User: The target is a DUF2285 domain-containing protein from Bradyrhizobium. What site does it offer my nanobody?

Target sequence: MNRPPVDPDVADAAPNESAMTTYDEQHVVTYIRLLQAEGEGADWREVARIVLHIDPEREPERARTAYQSHLARAKWVTEQGRLLRGAGSK

Starting nanobody: EVQLVESGGGVVQPGGSLRLSCAASGFTSSIRLMAWYRQAAGIERELIASILTERFTYYVDSVKGRFTISRDNSENTMYLQMNSLRAEDTGLYYCARMKSWKTPEYYWGQGTLVTVSS

Modelled complex:
């Protein structure tokens, strides 16, 4: 089964910086996929396998850390963008 | 069967404005990631703006403050308001809609051409 051409590799943990990083800019699509999956109630283990390419059965702690950190980062990135540019929006 | 149709491209002088539209059909019930991509000659398509909901948007640095992505209440039409256009904004602008978080493949429109020149 083919991967899409814009499905980048991920680090074991997402950045925890107070500002946007180059890593974040490279992973915006990854972040939005995580948010969409969460909004649809997807099993985090399946999301880690498919979006983050980490097998939760072989590497459960790595998968959990990657999932939790990237999801948290995704929320921060989208909230930061909304606060900075969408201040009139609901 | 999902179809995406872009419109609103054209020729404009530097500093001018354009408003692009992307009409989606074949989807009626759920919100999905939609985005605008841009392709200049000889370059890969690049993400310029994306929208998941009216509250969650993202812009690349090169268009921040100049471009605004939005959607209508039915979520069948997405817009890109482009202000303060520059020559480097010239390119083919594609509407994209993610098929699923499981399959990071997109439905793509055919593109609408934006030319910024004197």
């Amino acid at each position: 089964m083919n991967r899409p051409p814009v499905d980048p590799d991920v680090a074991d943990a997402a950045p925890n910086e107070s500002a946007m990083t180059t890593y974040d800019e490279q992973h915006v699509v990854t972040y939005i996929r995580l948010l969409q999956a969460e909004g649809e109630g997807a099993d985090w283990r399946e999301v880690a396998r498919i979006v983050l390419h980490i097998d939760p059965e072989r590497e459960p702690e790595r998968a959990r850390t990657a999932y939790q950190s990237h999801l948290a980062r995704a929320k921060w990135v989208t909230e930061q963008g909304r606060l900075l540019r969408g201040a009139g929006s609901k | 069967e999902v179809q995406l149709v872009e419109s609103g491209g054209g020729v404009v002088q530097p500093g001018g404005s354009l408003r692009l539209s992307c009409a989606a059909s074949g989807f009626t019930s759920s919100i999905r990631l939609m985005a605008w991509y841009r392709q200049a000659a000889g370059i890969e398509r690049e993400l310029i703006a994306s929208i998941l909901t009216e509250r969650f948007t993202y812009y690349v640095d090169s268009v921040k403050g100049r471009f605004t992505i939005s959607r209508d209440n039915s979520e069948n039409t997405m817009y890109l308001q482009m202000n303060s256009l520059r020559a480097e904004d010239t390119g083919l602008y594609y509407c994209a809609r993610m098929k699923s978080w499981k399959t990071p493949e997109y439905y793509w429109g055919q593109g609408t051409l934006v030319t910024v020149s004197s």

Advisor: The site is mostly helical, with flanking loops, and mixes hydrophobic side chains with charged ones. All structures and binding outcomes here are computed predictions, not measurements. Numbering runs sequentially along each chain rather than by an antibody scheme, and every swap is in the binder. The best design at any point is called the parent sequence.

User: How does the S50D, W101P variant compare with the starting design in affinity?

Advisor: It is predicted to fall far short. In CDR3, binder W101 lies against target R33, A37, A42, E46, V47, I50 and V51, with a backbone hydrogen bond to R33. The variant cannot be placed reliably. Proline lacks both the aromatic ring and a backbone NH, a plausible cause, though S50D, at a position without lasting contact, may contribute.

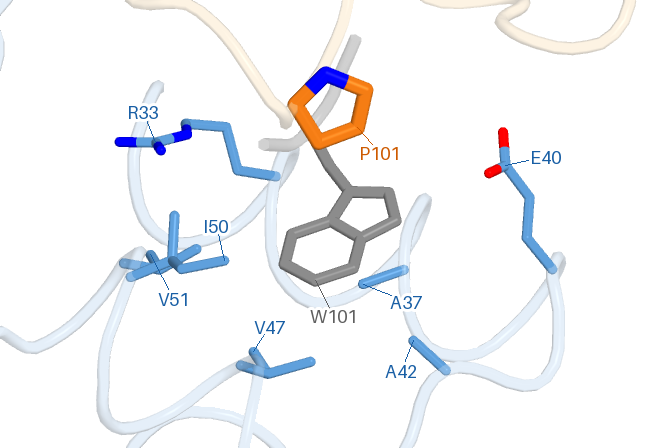
W101P laid onto the earlier pose, with the old side chain gray, the new one orange, and target residues including R33, A37 and V47 blue. Here and below, any dashes link polar atoms that lie close in one sampled model; the text goes by what most predictions agree on, which may be fewer bonds.

User: Where does S50N with Y58K stand relative to the parent sequence?

Advisor: About level in predicted binding, so neither is kept. Binder position 50 stays out of regular contact. At 58, also in CDR2, tyrosine rests on target V28, whereas lysine only grazes target E25. Binder R55 also comes near the like-charged target R82.

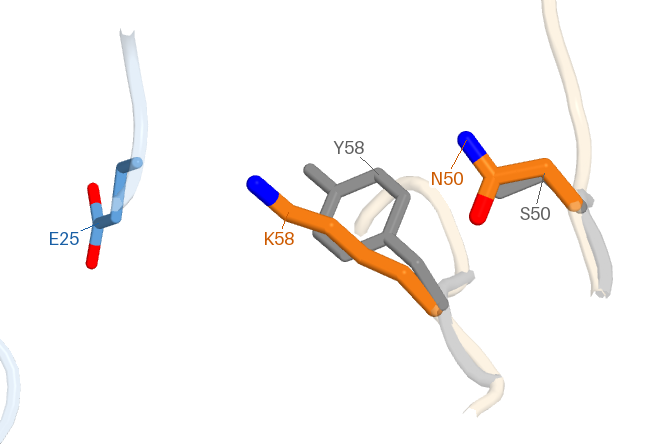
Y58K and S50N with target E25, the old binder laid onto the new pose.

User: Does W101V improve binding, or is it a liability?

Advisor: It is a large predicted liability, and no credible binding pose remains. This lone swap isolates binder W101. Valine is hydrophobic too, so the likely problem is size and shape: its short branches cannot span the target surface from A37 to V51.

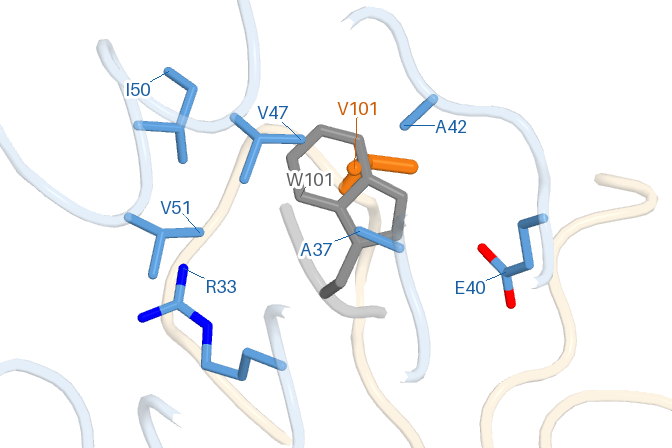
W101V among target R33, A37, V47, I50 and V51.

User: Would you expect R32K, Y58D and Y106A to destabilise the complex?

Advisor: No, predicted stability stays about the same, and the parent sequence stands. Binder position 32 loses its salt bridge to target E40, while 58 trades target V28 for a salt bridge to target R85. Alanine at 106 gives up faint contact with target V6 and V29, and binder P104 leaves target R33. The gain may offset the losses.

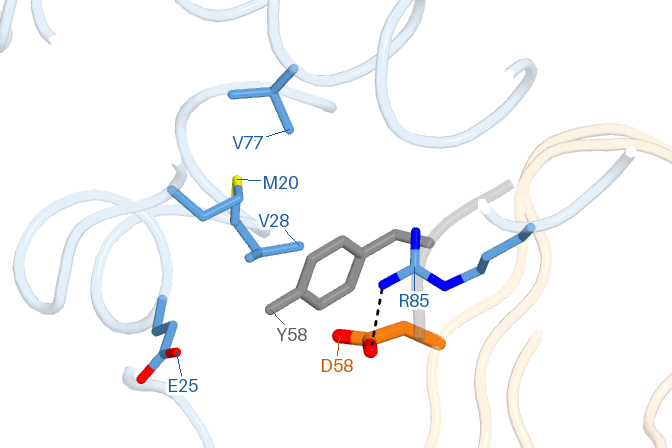
Y58D with target E25, V28, V77 and R85.

User: Would you keep or drop a variant with L33F, T57N and W101I?

Advisor: Drop it; predicted binding suffers badly. In the parent sequence, binder L33 leans on target I32 and binder T57 skims target T78, but the variant has no dependable placement. Losing the tryptophan could suffice, judging by W101V, although the other swaps are not tested separately.

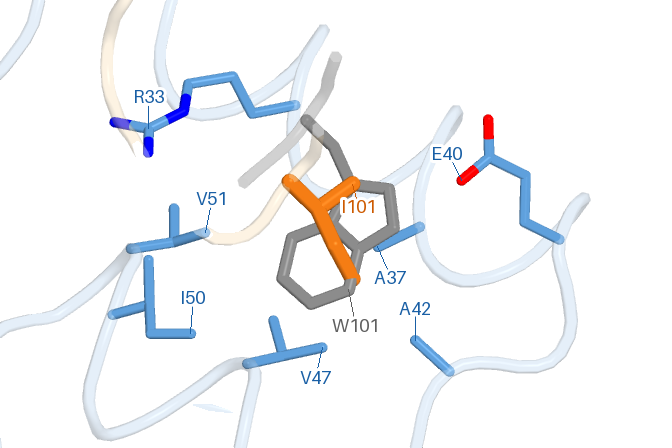
W101I among target R33, A37, V47, I50 and V51.

User: Might R32Y with M98L bind more poorly?

Advisor: No, it is predicted to bind better and becomes the parent sequence. Leucine at 98 keeps the contact with target R33 and adds target V29, while binder Y106 settles against target V6. Tyrosine at 32 gives up the salt bridge to target E40 and only brushes target I32 and Q36. Improved hydrophobic packing may outweigh the lost charge pair.

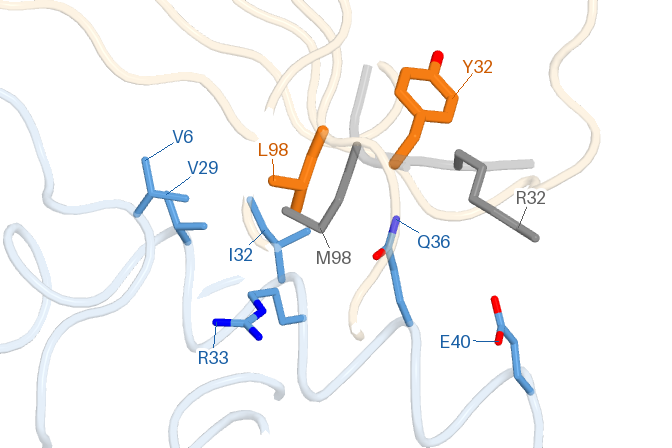
M98L and R32Y with target V29, I32, R33, Q36 and E40.

User: How does F56L with Y58I compare in affinity?

Advisor: It closely matches the parent sequence in the prediction and is not carried forward. Binder position 56 goes from resting on target V77 to grazing target T78, while 58 goes from grazing target N2 to resting on target V28. The changes may cancel.

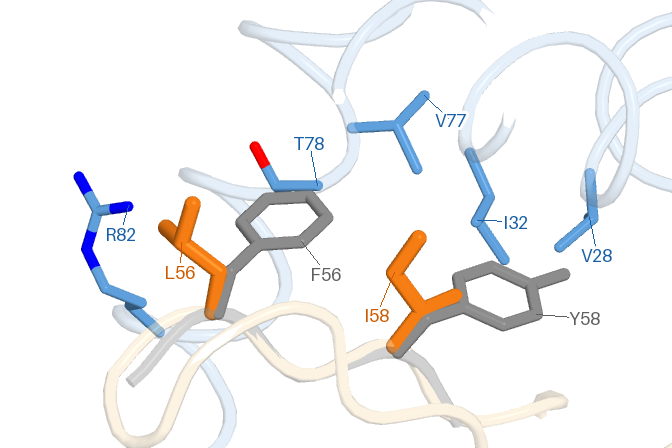
F56L and Y58I with target V28, V77 and T78, the old binder laid onto the new pose.

User: Where do L33M, L52V and K102R put the design?

Advisor: Ahead in predicted binding, so all three are kept. Binder M33 holds target I32 as leucine did. Valine at 52 also retains I32, exchanging target T78 for L35 and Q36, and arginine at 102 firms up a faint contact with target I50. The binder repositions, bringing its R55 into a salt bridge with target E79 and its F56 against the same residue, while losing a backbone bond to target Q36 and packing against target V6. The benefit may lie in this overall fit.

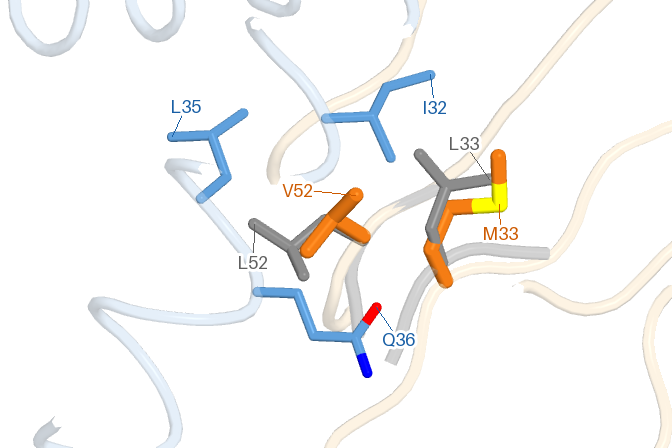
L52V and L33M with target I32, L35 and Q36, the old binder laid onto the new pose.

User: Does Y59N with P104Q help or hurt?

Advisor: It hurts predicted binding and is dropped. Neither residue at binder position 59 holds a contact. Glutamine at 104 gains a hydrogen bond to target D7 but loses target V6, and the binder moves, parting its I31 from target E40. Proline's rigidity may help shape CDR3.

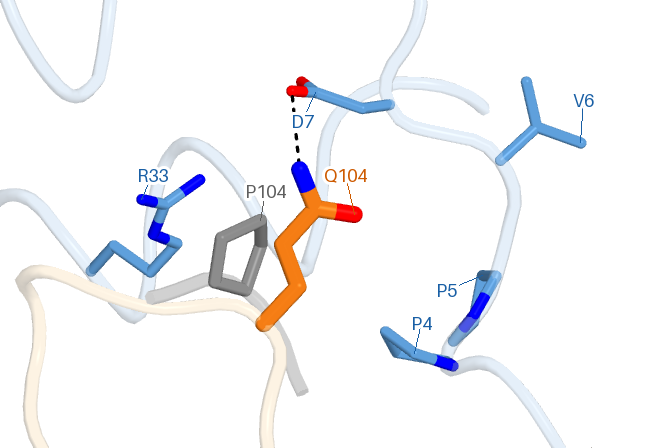
P104Q with target V6, D7 and R33.

User: Would you expect M33V with W101F to destabilise the complex?

Advisor: Yes, the modelled complex is less stable. Valine at 33 still meets target I32. Phenylalanine at 101 keeps the backbone bond to target R33 but loses target Q36, E46, I50 and V51, along with tryptophan's hydrogen bond to target E40. The binder also slips off target E79. The smaller ring probably fills the site less well, though this round does not isolate it.

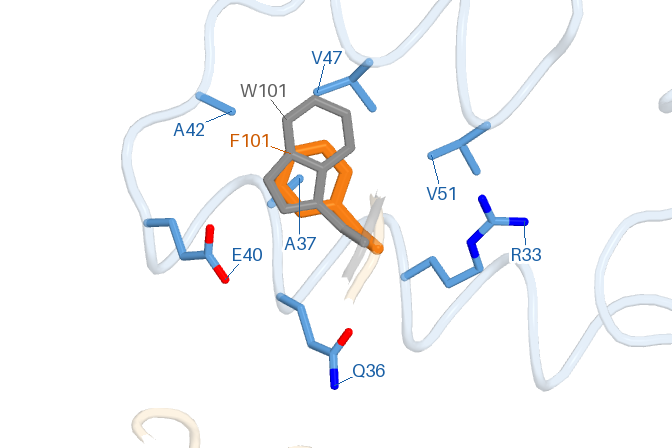
W101F among target R33, A37, E40, V47 and V51.

User: Keep or drop S100Q with W101I?

Advisor: Drop it; computed binding is far worse. Binder S100 only skims target Q36, whereas W101 has broad contacts, and the variant finds no trustworthy pose. As with valine, a branched aliphatic side chain seems a poor substitute for the flat indole ring.

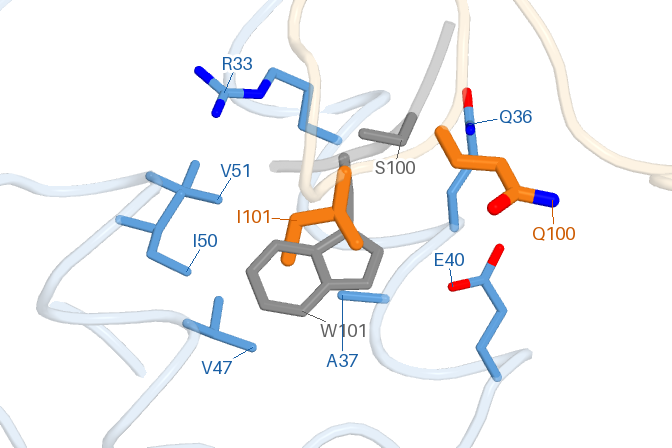
W101I and S100Q with target R33, Q36, V47 and I50.

User: Might L98P with S100D bind more poorly?

Advisor: Yes, much poorer binding is expected. Proline at 98 loses what are now light contacts with target R33 and Q36, and aspartate at 100 grazes Q36 as serine did. Those changes hardly explain the drop. Proline may distort CDR3, since the binder moves and loses contacts with target L35, E40 and E79.

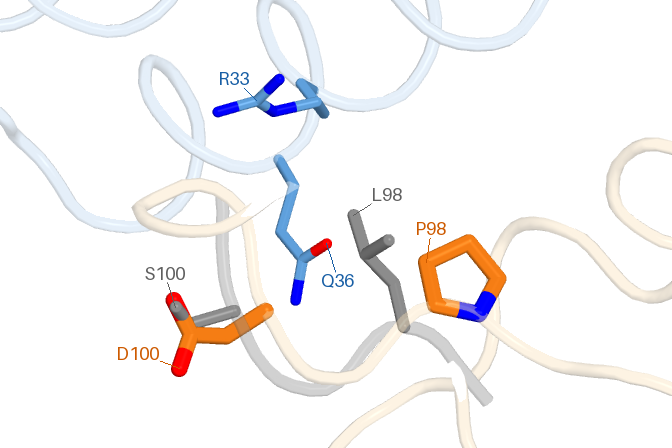
L98P and S100D with target R33 and Q36.

User: How does M33Y with R102L compare with the parent sequence?

Advisor: Predicted affinity is about equal, so the parent sequence stays. Tyrosine at 33 reaches beyond target I32 to V28 and V29, and leucine at 102 still meets target I50. In the adjusted pose, binder I31 trades target E40 for L35 and Q36, but binder V52 leaves L35 and the salt bridge to target E79 breaks, perhaps balancing the gains.

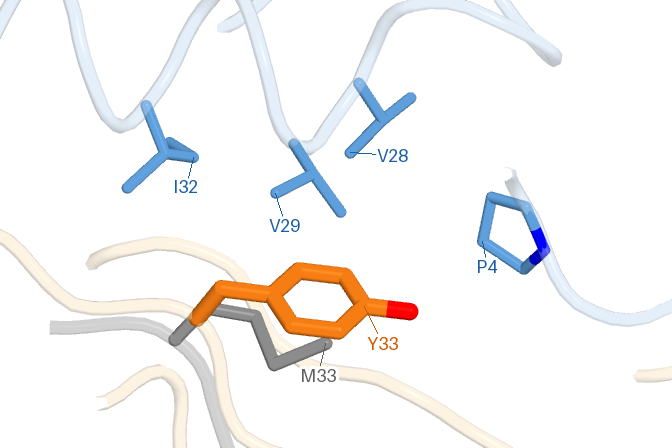
M33Y with target V28, V29 and I32, the old binder laid onto the new pose.

User: Where does F56Y stand?

Advisor: Ahead in predicted binding, and it joins the parent sequence. The ring retains target L35, T78 and E79 and now reaches target K75. As the only swap, it earns the credit. Its hydroxyl plausibly suits this partly polar edge, though no new hydrogen bond appears.

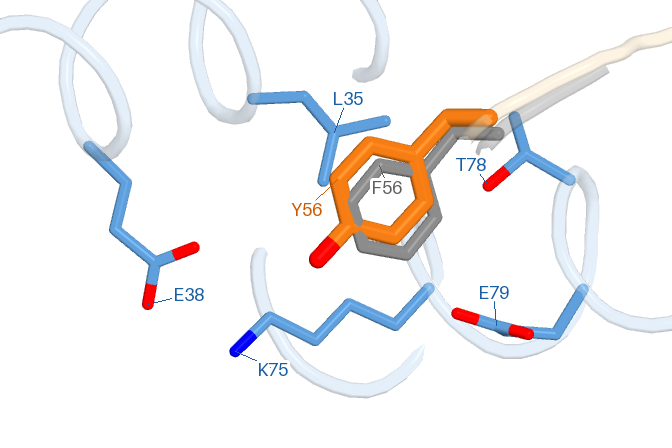
F56Y with target L35, K75, T78 and E79.

User: Is I31K with T57I an improvement or a liability?

Advisor: A predicted improvement, and both are carried forward. Binder position 31 exchanges packing against target G39 and E40 for a backbone hydrogen bond to target Q36. Position 57, previously in glancing contact, bonds backbone to backbone with target T78. Binder M33 and R102 gain backbone bonds to target Q36 and R33 respectively, though binder W101 loses its packing against R33. The new side chains may act by positioning the loops.

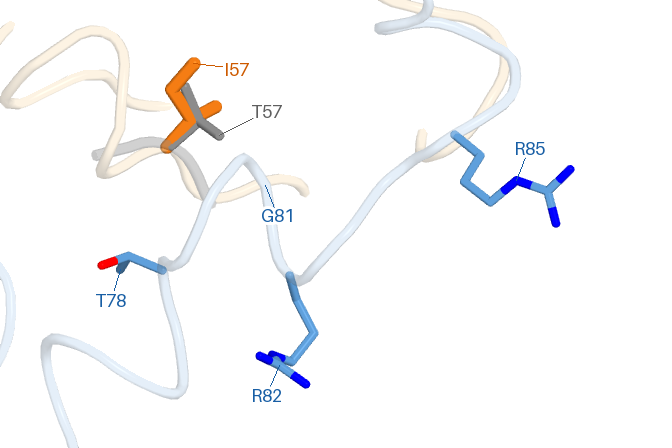
T57I with target T78, G81, R82 and R85.

User: Would Y56D, Y58L and L98K destabilise the complex?

Advisor: Yes, severely, according to the prediction. Aspartate at 56 loses target L35 and K75 and scarcely reaches T78. Leucine at 58 retains target V28 and V77, and lysine at 98 retains target R33 and Q36. The binder moves, losing backbone bonds to Q36 and packing against target R3. The missing ring at 56 is the clearest suspect, but a new positive charge beside target R33 could also hurt.

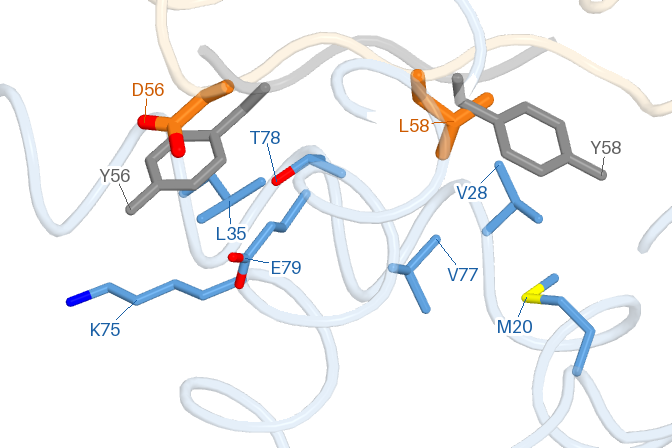
Y56D and Y58L with target V28, L35, K75, V77 and T78.

User: Would you keep K31G with Y32F?

Advisor: Drop it; predicted binding suffers. Phenylalanine at 32 sits more firmly on target Q36, and binder W101 regains packing against target R33, but glycine at 31 loses the backbone bond to Q36. Its flexibility may loosen CDR1.

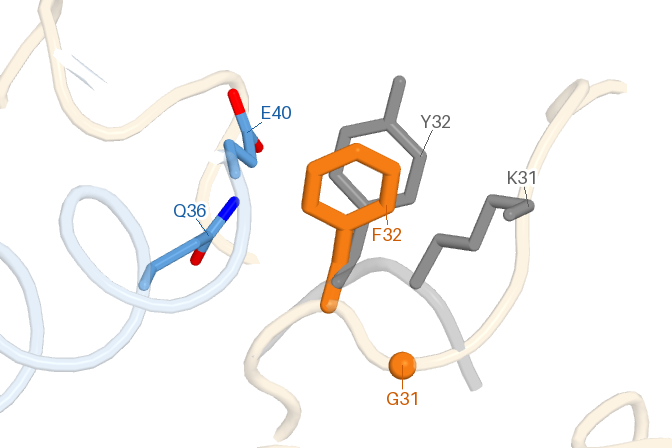
Y32F and K31G with target Q36 and E40.

User: Might Y32W with W101F bind more poorly?

Advisor: Yes, poorer binding is expected. Tryptophan at 32 turns a light touch on target Q36 into packing against Q36 and E40. Phenylalanine at 101 also meets target E40 but again loses E46, I50 and V51, and binder R102 loses its backbone bond to target R33. Extra CDR1 contact apparently cannot compensate.

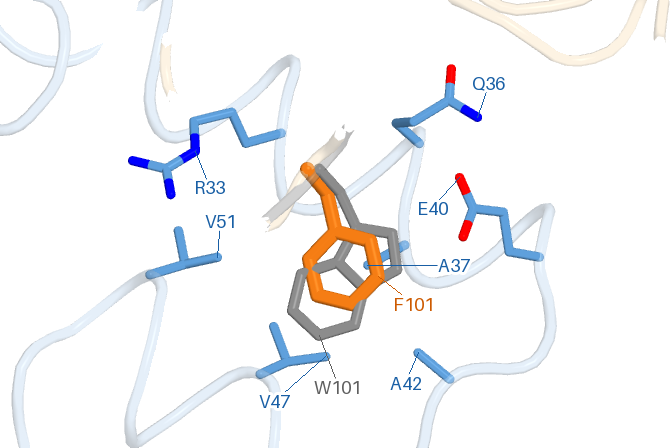
W101F among target Q36, A37, E40, V47 and V51.

User: Which design is best overall?

Advisor: The one carrying I31K, R32Y, L33M, L52V, F56Y, T57I, M98L and K102R. It is predicted to bind far better than the start, with a confidently modelled interface.

Final sequence: EVQLVESGGGVVQPGGSLRLSCAASGFTSSKYMMAWYRQAAGIERELIASIVTERYIYYVDSVKGRFTISRDNSENTMYLQMNSLRAEDTGLYYCARLKSWRTPEYYWGQGTLVTVSS

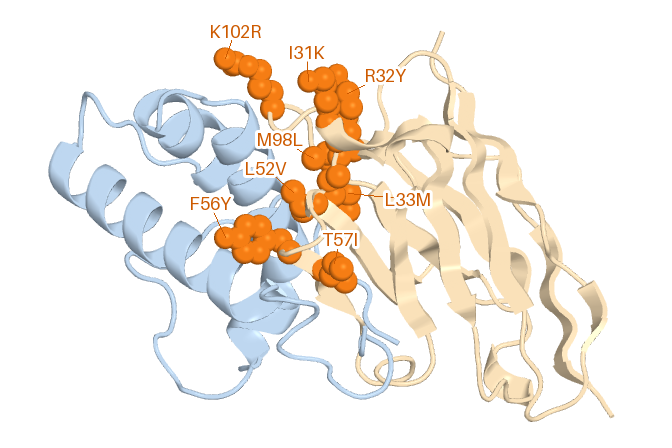
The whole final complex, with the target pale blue, the binder pale orange and side chains that differ from the start as orange spheres.

User: What does this target want from a binder?

Advisor: Above all, the predictions favor tryptophan at binder position 101, spread over target A37, A42, V47, I50 and V51. Variants with phenylalanine there fare worse, and those with valine, isoleucine or proline far worse. Nearby, they favor binder L98 against target R33 and Q36, P104 against target V6 and D7, and a side chain at 102 that reaches target I50, where arginine also pairs with target E46.

In CDR2, they favor tyrosine at 56 against target L35, K75 and T78, with binder R55 pairing with target E79. Hydrophobic side chains at binder 33 and 52 cover target I32. Binder K31 and I57, favored as a pair, make backbone hydrogen bonds to target Q36 and T78. Binder position 58 appears more forgiving.

The predictions argue against shrinking binder W101. Less certainly, because these swaps come with others, they also disfavor aspartate at 56 or 100, proline or lysine at 98, glycine at 31, and giving up the proline at 104.